# A nanobody against the helical face of a STAS domain

The surface our nanobody covered was largely helical, a stretch of hydrophobic side chains interspersed with charged ones. It belonged to a STAS domain-containing protein from Pseudomonadota.

Here was the target: MISCDGDRCTLQGPLTMDNVVAVLDEGSRLLPTGPRIVVDLAGVTEVDSAAVSLLLEWRRTAQRSGRKVEFANLSANLKSLAALYGVSDLLGG

And here was the starting nanobody: QLQLVESGGGLVQAGGSMRLSCAASRNTASLLMGWHRQAPGKQRELVAKIWLEYTKYADSVKGRFTISRDNTKNTVYLQMNSLKVEDTAVYYCAATEIFDGETYWGQGTQVTVSS

Backbone model:
């Protein structure tokens, strides 16, 4: 579930292969259009490789439109997955 | 602009199978692609969506329908097995731009399941 207040959005619940499509669909409607967006991940409970794919895609597509997406409060599991895939710099900043 | 053209619909007996295709006018590899359907007198409803290798299905079609894609042909498929009369609807292909939210729709293809 995504909720946004201005340029800051929070994700709550799992972010896994079972729901990543639903989260993408929700994001396509809810993510703000400003030049800088913060996505707060403190509420994310369960992750797998689909979470990394989604965050990278959001980062990539924002960059194509001249916008920056920052990710805050990555869980230890998500940081470990990012390190495993060699993308810690892209997701942690 | 993105154009989507559905094909493969028609008449089929209950318990039968059918495969729908959605051809896109340009590359859709990074888009959220999907199938929706609208039965007479009902609102359009999600059937299935696909992004990369990840999929989501409506509960009413899980285990019977499979969405897939061939990025070399810019085509998305819906394999429909064990068809039921309640699957009768116009099926629409959809493509959604990630991040800026624009959705493109096809014109639809009729699927009629007879008992």
């Amino acid at each position: 579930m995504i909720s946004c207040d201005g340029d800051r959005c929070t994700l709550q619940g799992p972010l896994t292969m079972d729901n990543v499509v639903a989260v993408l669909d929700e994001g396509s409607r809810l993510l703000p259009t400003g030049p800088r967006i913060v996505v707060d991940l403190a509420g994310v409970t369960e992750v797998d490789s689909a979470a990394v794919s989604l965050l990278l895609e959001w980062r990539r597509t924002a960059q194509r439109s001249g916008r920056k997406v920052e990710f805050a409060n990555l869980s230890a599991n998500l940081k470990s997955l990012a390190a495993l895939y060699g993308v810690s710099d892209l997701l942690g900043g | 602009q993105l154009q989507l053209v559905e094909s493969g619909g028609g008449l089929v007996q209950a318990g039968g199978s059918m495969r729908l295709s959605c051809a896109a006018s340009r590359n859709t590899a990074s888009l959220l692609m999907g199938w929706h359907r609208q039965a007479p007198g009902k609102q359009r409803e999600l059937v299935a969506k696909i992004w990369l290798e990840y999929t989501k299905y409506a509960d009413s079609v899980k285990g019977r329908f499979t969405i897939s894609r061939d990025n070399t042909k810019n085509t998305v498929y819906l394999q429909m097995n064990s068809l039921k009369v309640e699957d009768t609807a116009v099926y629409y292909c959809a493509a959604t731009e990630i991040f800026d939210g624009e959705t493109y729709w096809g014109q639809g293809t009729q699927v009629t399941v007879s008992s």

Every structure and outcome you will meet was computed, so experiments might tell a different story. Each design added mutations to the best nanobody so far, our working design, and was compared with it.

## CDR3 and CDR2 on the helices

We began with tyrosine in place of Ile98 and glutamine in place of Gly101, both in CDR3. The isoleucine had rested on target Leu24, while the glycine grazed target Ser28. The pair made for a worse predicted binder. No reliable pose emerged, so the contacts offered no explanation.

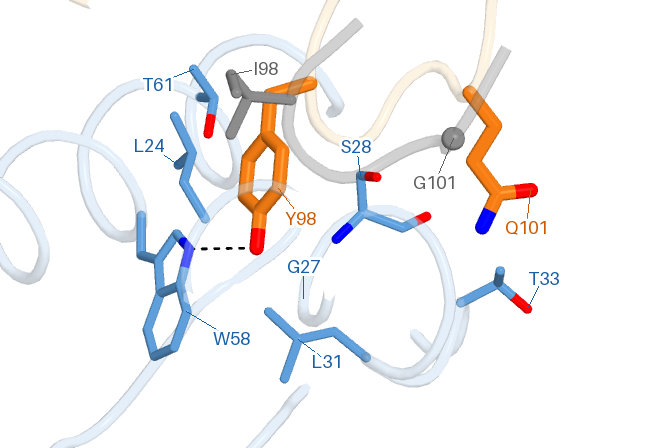
Tyrosine in place of Ile98 and glutamine in place of Gly101 near target Leu24 and Ser28, with old side chains gray, new ones orange and target residues blue. In every panel, a dashed line is a polar contact in that particular model; the text goes by what most predictions agree on, which may be fewer bonds.

Next came valine in place of Tyr54, a CDR2 residue lying against target Met17, Val20 and Ala50. This variant was predicted to associate less readily than the working design. Its placement was uncertain, but valine may have been too short to cover that patch.

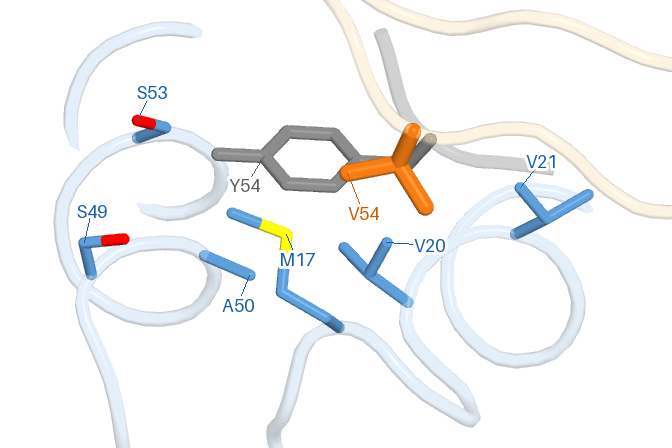
Valine in place of Tyr54, beside target Met17, Val20 and Ala50.

## CDR1 at the rim

Then we had aspartate in place of Ala29, which had no consistent contact with the target. Basically, this pushed predicted binding upward, and the mutation joined the working design. The aspartate found no steady partner either, leaving the gain unexplained.

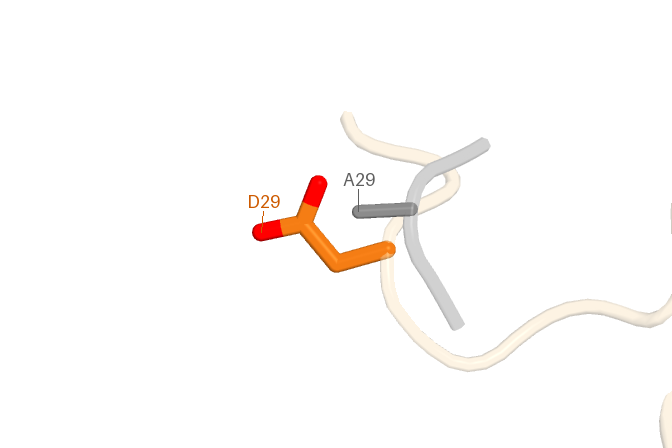
Aspartate in place of Ala29, with no target residue near enough to draw.

Next door came glycine in place of Ser30, which had brushed target Glu57 and Arg64. The modelled grip neither tightened nor loosened appreciably, and serine stayed. Glycine still skimmed Glu57, suggesting that the hydroxyl had contributed little.

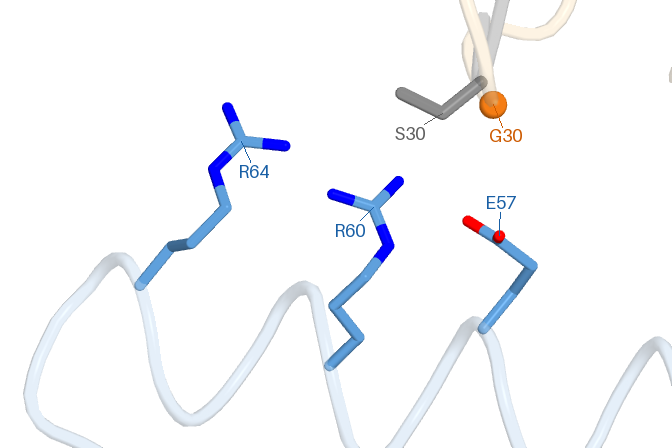
Glycine in place of Ser30, near target Glu57, Arg60 and Arg64.

## The hydrophobic patches and their polar borders

One design combined phenylalanine in place of Trp51 with tryptophan in place of Phe99. Trp51 had covered target Val20, Leu24, Ser53, Leu54 and Glu57, and Phe99 target Leu31, Ile37, Thr61, Ala62 and Arg67. The predicted outcome was a greatly destabilized complex. There was no dependable pose to inspect; a gap at 51, crowding at 99, or both could have been responsible.

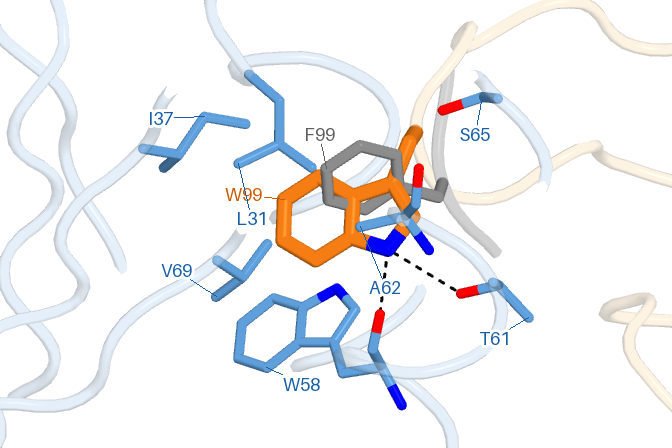
Tryptophan in place of Phe99, among target Leu31, Ile37, Trp58 and Thr61.

Arginine in place of Glu97 reversed a CDR3 charge that only just reached target Ser28. It made for a worse binder in the model. Arginine kept the same faint contact, so the cause was unclear.

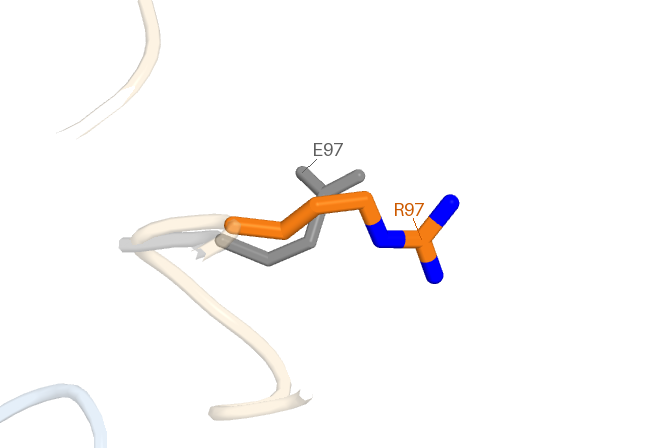
Arginine in place of Glu97, with no target residue close enough to show.

Over in CDR2 came arginine in place of Leu52, which had grazed target Ser53. This variant was predicted to associate far more readily, and it became the working design. Arginine formed a salt bridge with target Glu57, which probably outweighed repulsion from the target's nearby Arg60.

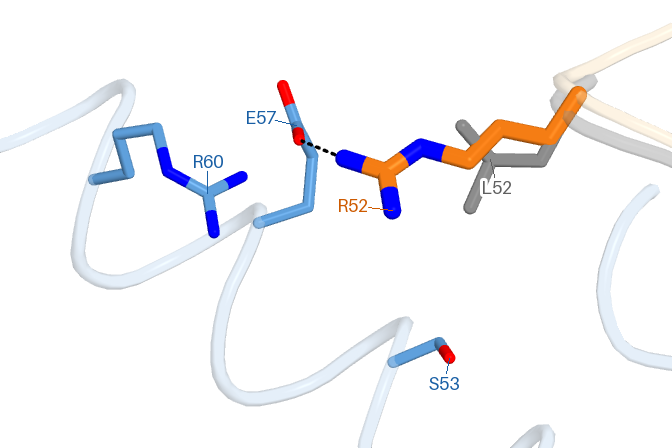
Arginine in place of Leu52, beside target Ser53, Glu57 and Arg60.

The following design put leucine in place of Arg52, the partner of target Glu57, and methionine in place of Gly101, whose backbone now hydrogen-bonded to that of target Ser28. Together they pushed predicted binding sharply downward. Both interactions gave way to glancing contacts, and the nanobody's Phe99 traded target Ile37 for Trp58. Losing the salt bridge probably hurt, though methionine's share could not be separated.

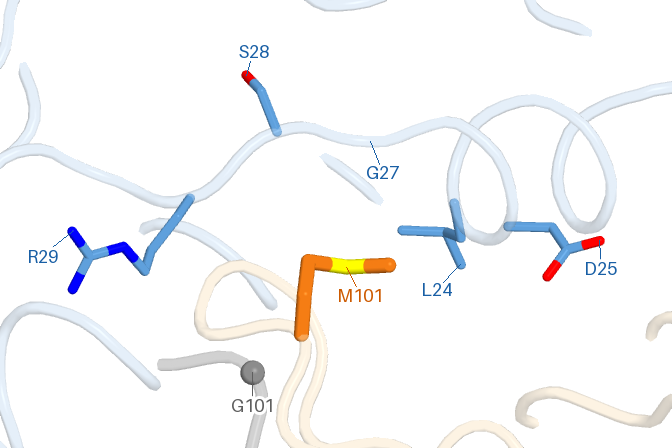
Methionine in place of Gly101, near target Gly27, Ser28 and Arg29.

Arginine in place of Gly101 then altered that backbone partner of target Ser28 on its own. The computed grip loosened. Arginine hydrogen-bonded to the backbone of target Arg29 and Leu31, while nanobody Phe99 and Asp100 gained hydrogen bonds to target Arg67 and Ser65, respectively. Perhaps these could not compensate for losing a loop shape that glycine allowed.

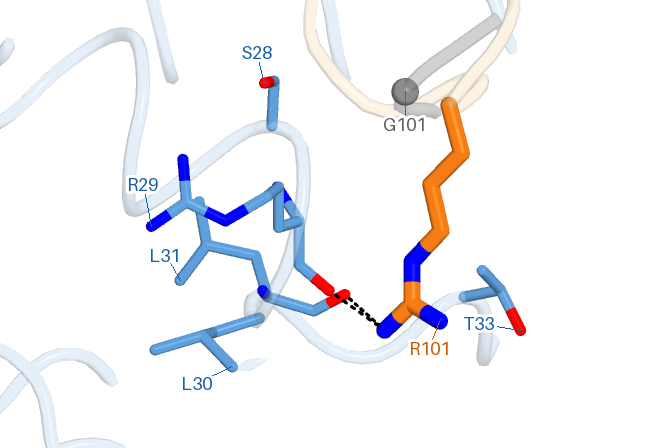
Arginine in place of Gly101, beside target Ser28, Arg29 and Leu31.

Then came leucine in place of Lys56, which lay on target Val21 and Ala22, with leucine in place of Phe99, which touched target Leu31, Ile37, Thr61, Ala62, Arg67 and Val69. The pair stabilized the predicted complex, and both were carried forward. Leu56 kept lysine's partners, while Leu99 settled against target Trp58, Thr61 and Ala62. Leucine plausibly suited these largely nonpolar spots, but neither mutation could be credited alone.

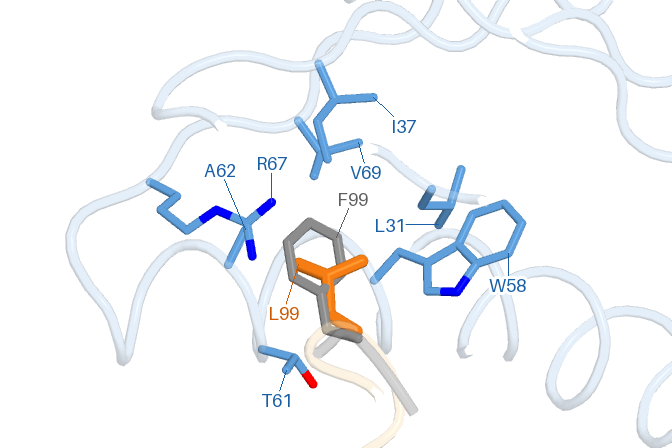
Leucine in place of Phe99, among target Leu31, Trp58, Thr61 and Ala62.

We next saw leucine in place of Gly101, which by then only brushed target Ser28. Against this target, that made for a poorer predicted binder. Leucine also grazed Ser28, while nanobody Glu97 gained a salt bridge with target Arg64 and nanobody Leu99 reached target Leu31. Again, the loop may have needed glycine's flexibility more than additional contacts.

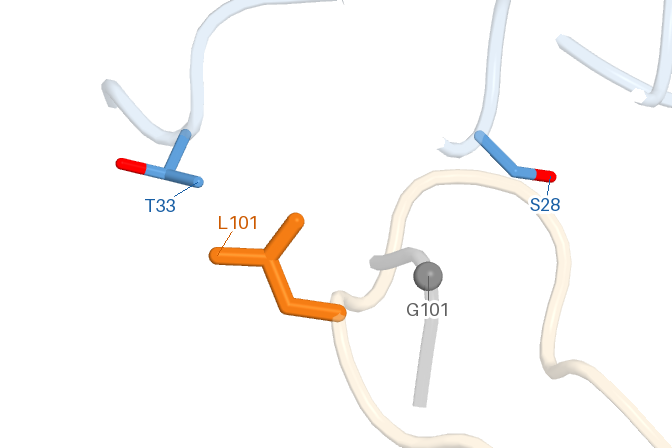
Leucine in place of Gly101, near target Ser28 and Thr33.

Another design paired isoleucine in place of Tyr54 with valine in place of Ile98. Tyr54 had covered target Met17, Val20 and Ala50, and Ile98 target Leu24 and Glu57. The variant was expected to associate far less readily. Ile54 exchanged target Ala50 for Val21, Val98 lost target Glu57, and nanobody Trp51 lost target Leu54. The smaller side chains together probably left the interface less well filled.

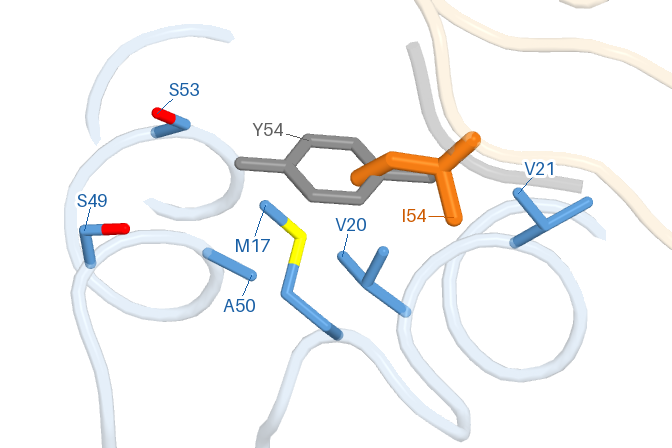
Isoleucine in place of Tyr54, beside target Met17, Val20, Val21 and Ala50.

Arginine in place of Leu56 arrived with methionine in place of Leu99. The former leucine had rested on target Val21 and Ala22, the latter on target Trp58, Thr61 and Ala62. Predicted binding basically went nowhere, so both leucines stayed. Those contacts persisted, Arg56 added a salt bridge with target Asp25, and Met99 reached target Leu31. Nanobody Ile98 also gained packing and a backbone hydrogen bond. The cost of ordering flexible side chains may have offset these additions.

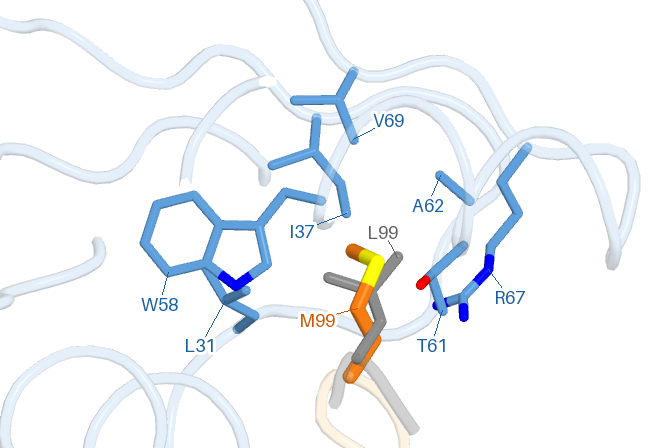
Methionine in place of Leu99, among target Leu31, Trp58, Thr61 and Ala62.

## CDR1 beside target Arg64

Glycine in place of Ser30 came up again, with the serine still skimming target Glu57 and Arg64. The predicted grip was about as tight as before, and the mutation was not kept. Glycine grazed only Glu57, while nanobody Ile98 picked up target Trp58 and Thr61, apparently to little effect.

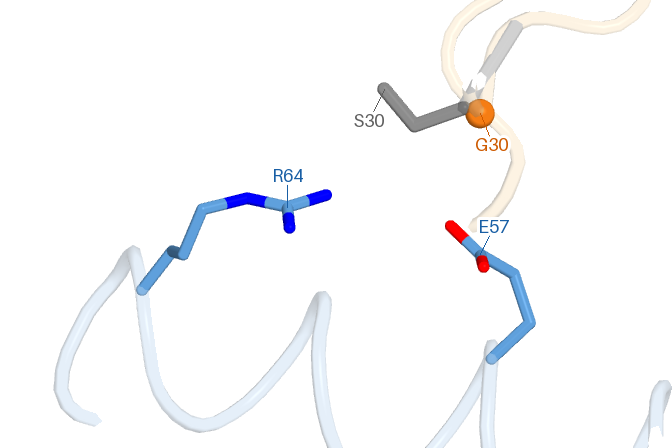
Glycine in place of Ser30, near target Glu57 and Arg64.

Aspartate in place of Ser30 put a negative charge at that same lightly touching position. It left the modelled complex about as stable, and serine remained. Aspartate formed a salt bridge with target Arg64, but at the rim, competition from water may have made that worth little.

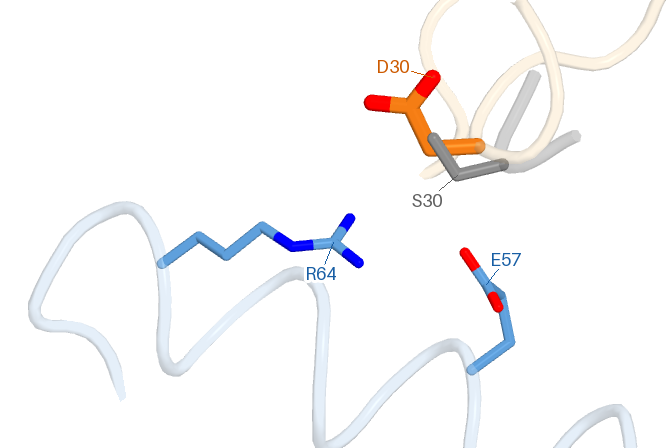
Aspartate in place of Ser30, near target Glu57 and Arg64.

## The patches around target Val21 and Thr61

Lysine in place of Thr55 came with tyrosine in place of Leu99. The CDR2 threonine had grazed target Val21, and the leucine had lain against target Trp58, Thr61 and Ala62. The outcome was a less stable predicted complex. Lys55 still only brushed Val21. Tyr99 lost Trp58, took up phenylalanine's earlier contacts and hydrogen-bonded to the backbone of target Pro32, while nanobody Asp100 bonded to target Ser65. Either the bulkier ring or the added charge might have been responsible.

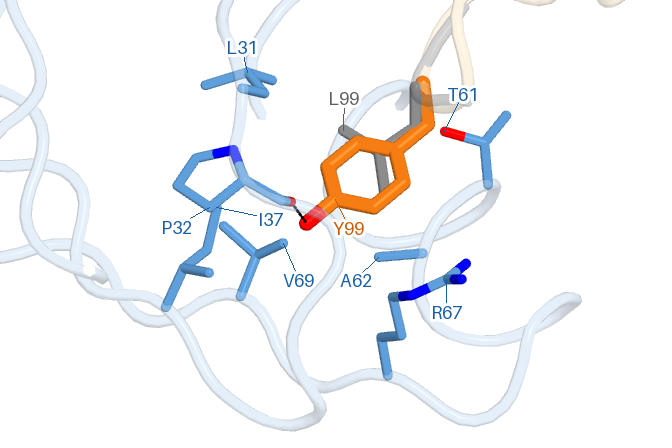
Tyrosine in place of Leu99, among target Leu31, Pro32, Ile37 and Thr61.

## The whole interface

The best design overall, predicted to bind far better than the start, carried aspartate in place of Ala29, arginine in place of Leu52, and leucine in place of both Lys56 and Phe99.

Its sequence was: QLQLVESGGGLVQAGGSMRLSCAASRNTDSLLMGWHRQAPGKQRELVAKIWREYTLYADSVKGRFTISRDNTKNTVYLQMNSLKVEDTAVYYCAATEILDGETYWGQGTQVTVSS

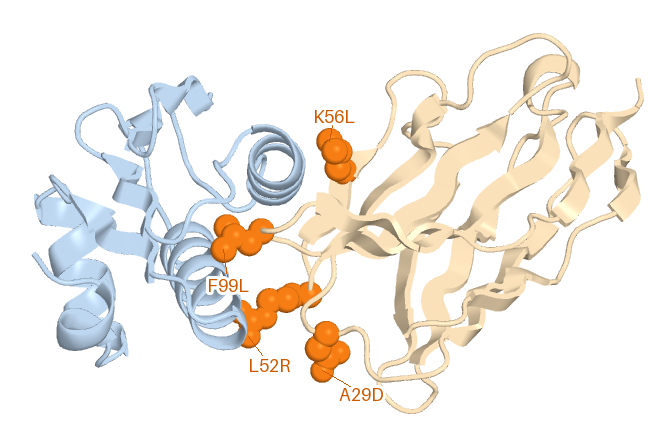
The final complex, with the target pale blue, the nanobody pale orange and side chains differing from the start as orange spheres.

So what did this target want? The predictions favored large aromatics at nanobody positions 51 and 54, over the patch around target Val20, with aliphatic side chains at 32, 56, 98 and 99. Arginine at 56 together with methionine at 99 served about equally well.

Among charges, they favored arginine at 52, near target Glu57, although its salt bridge was not among the final model's main contacts. In that model, nanobody Lys49 and Asp100 paired with target Asp25 and Arg67, respectively. Aspartate at 29 helped for unclear reasons, and position 30 tolerated both replacements tried.

The predictions disfavored shrinking nanobody Tyr54, reversing the charge at 97, or replacing Gly101, and designs that introduced tyrosine or tryptophan at 98 or 99 alongside another mutation also fell behind. Extra contacts alone were a poor guide to stronger predicted binding.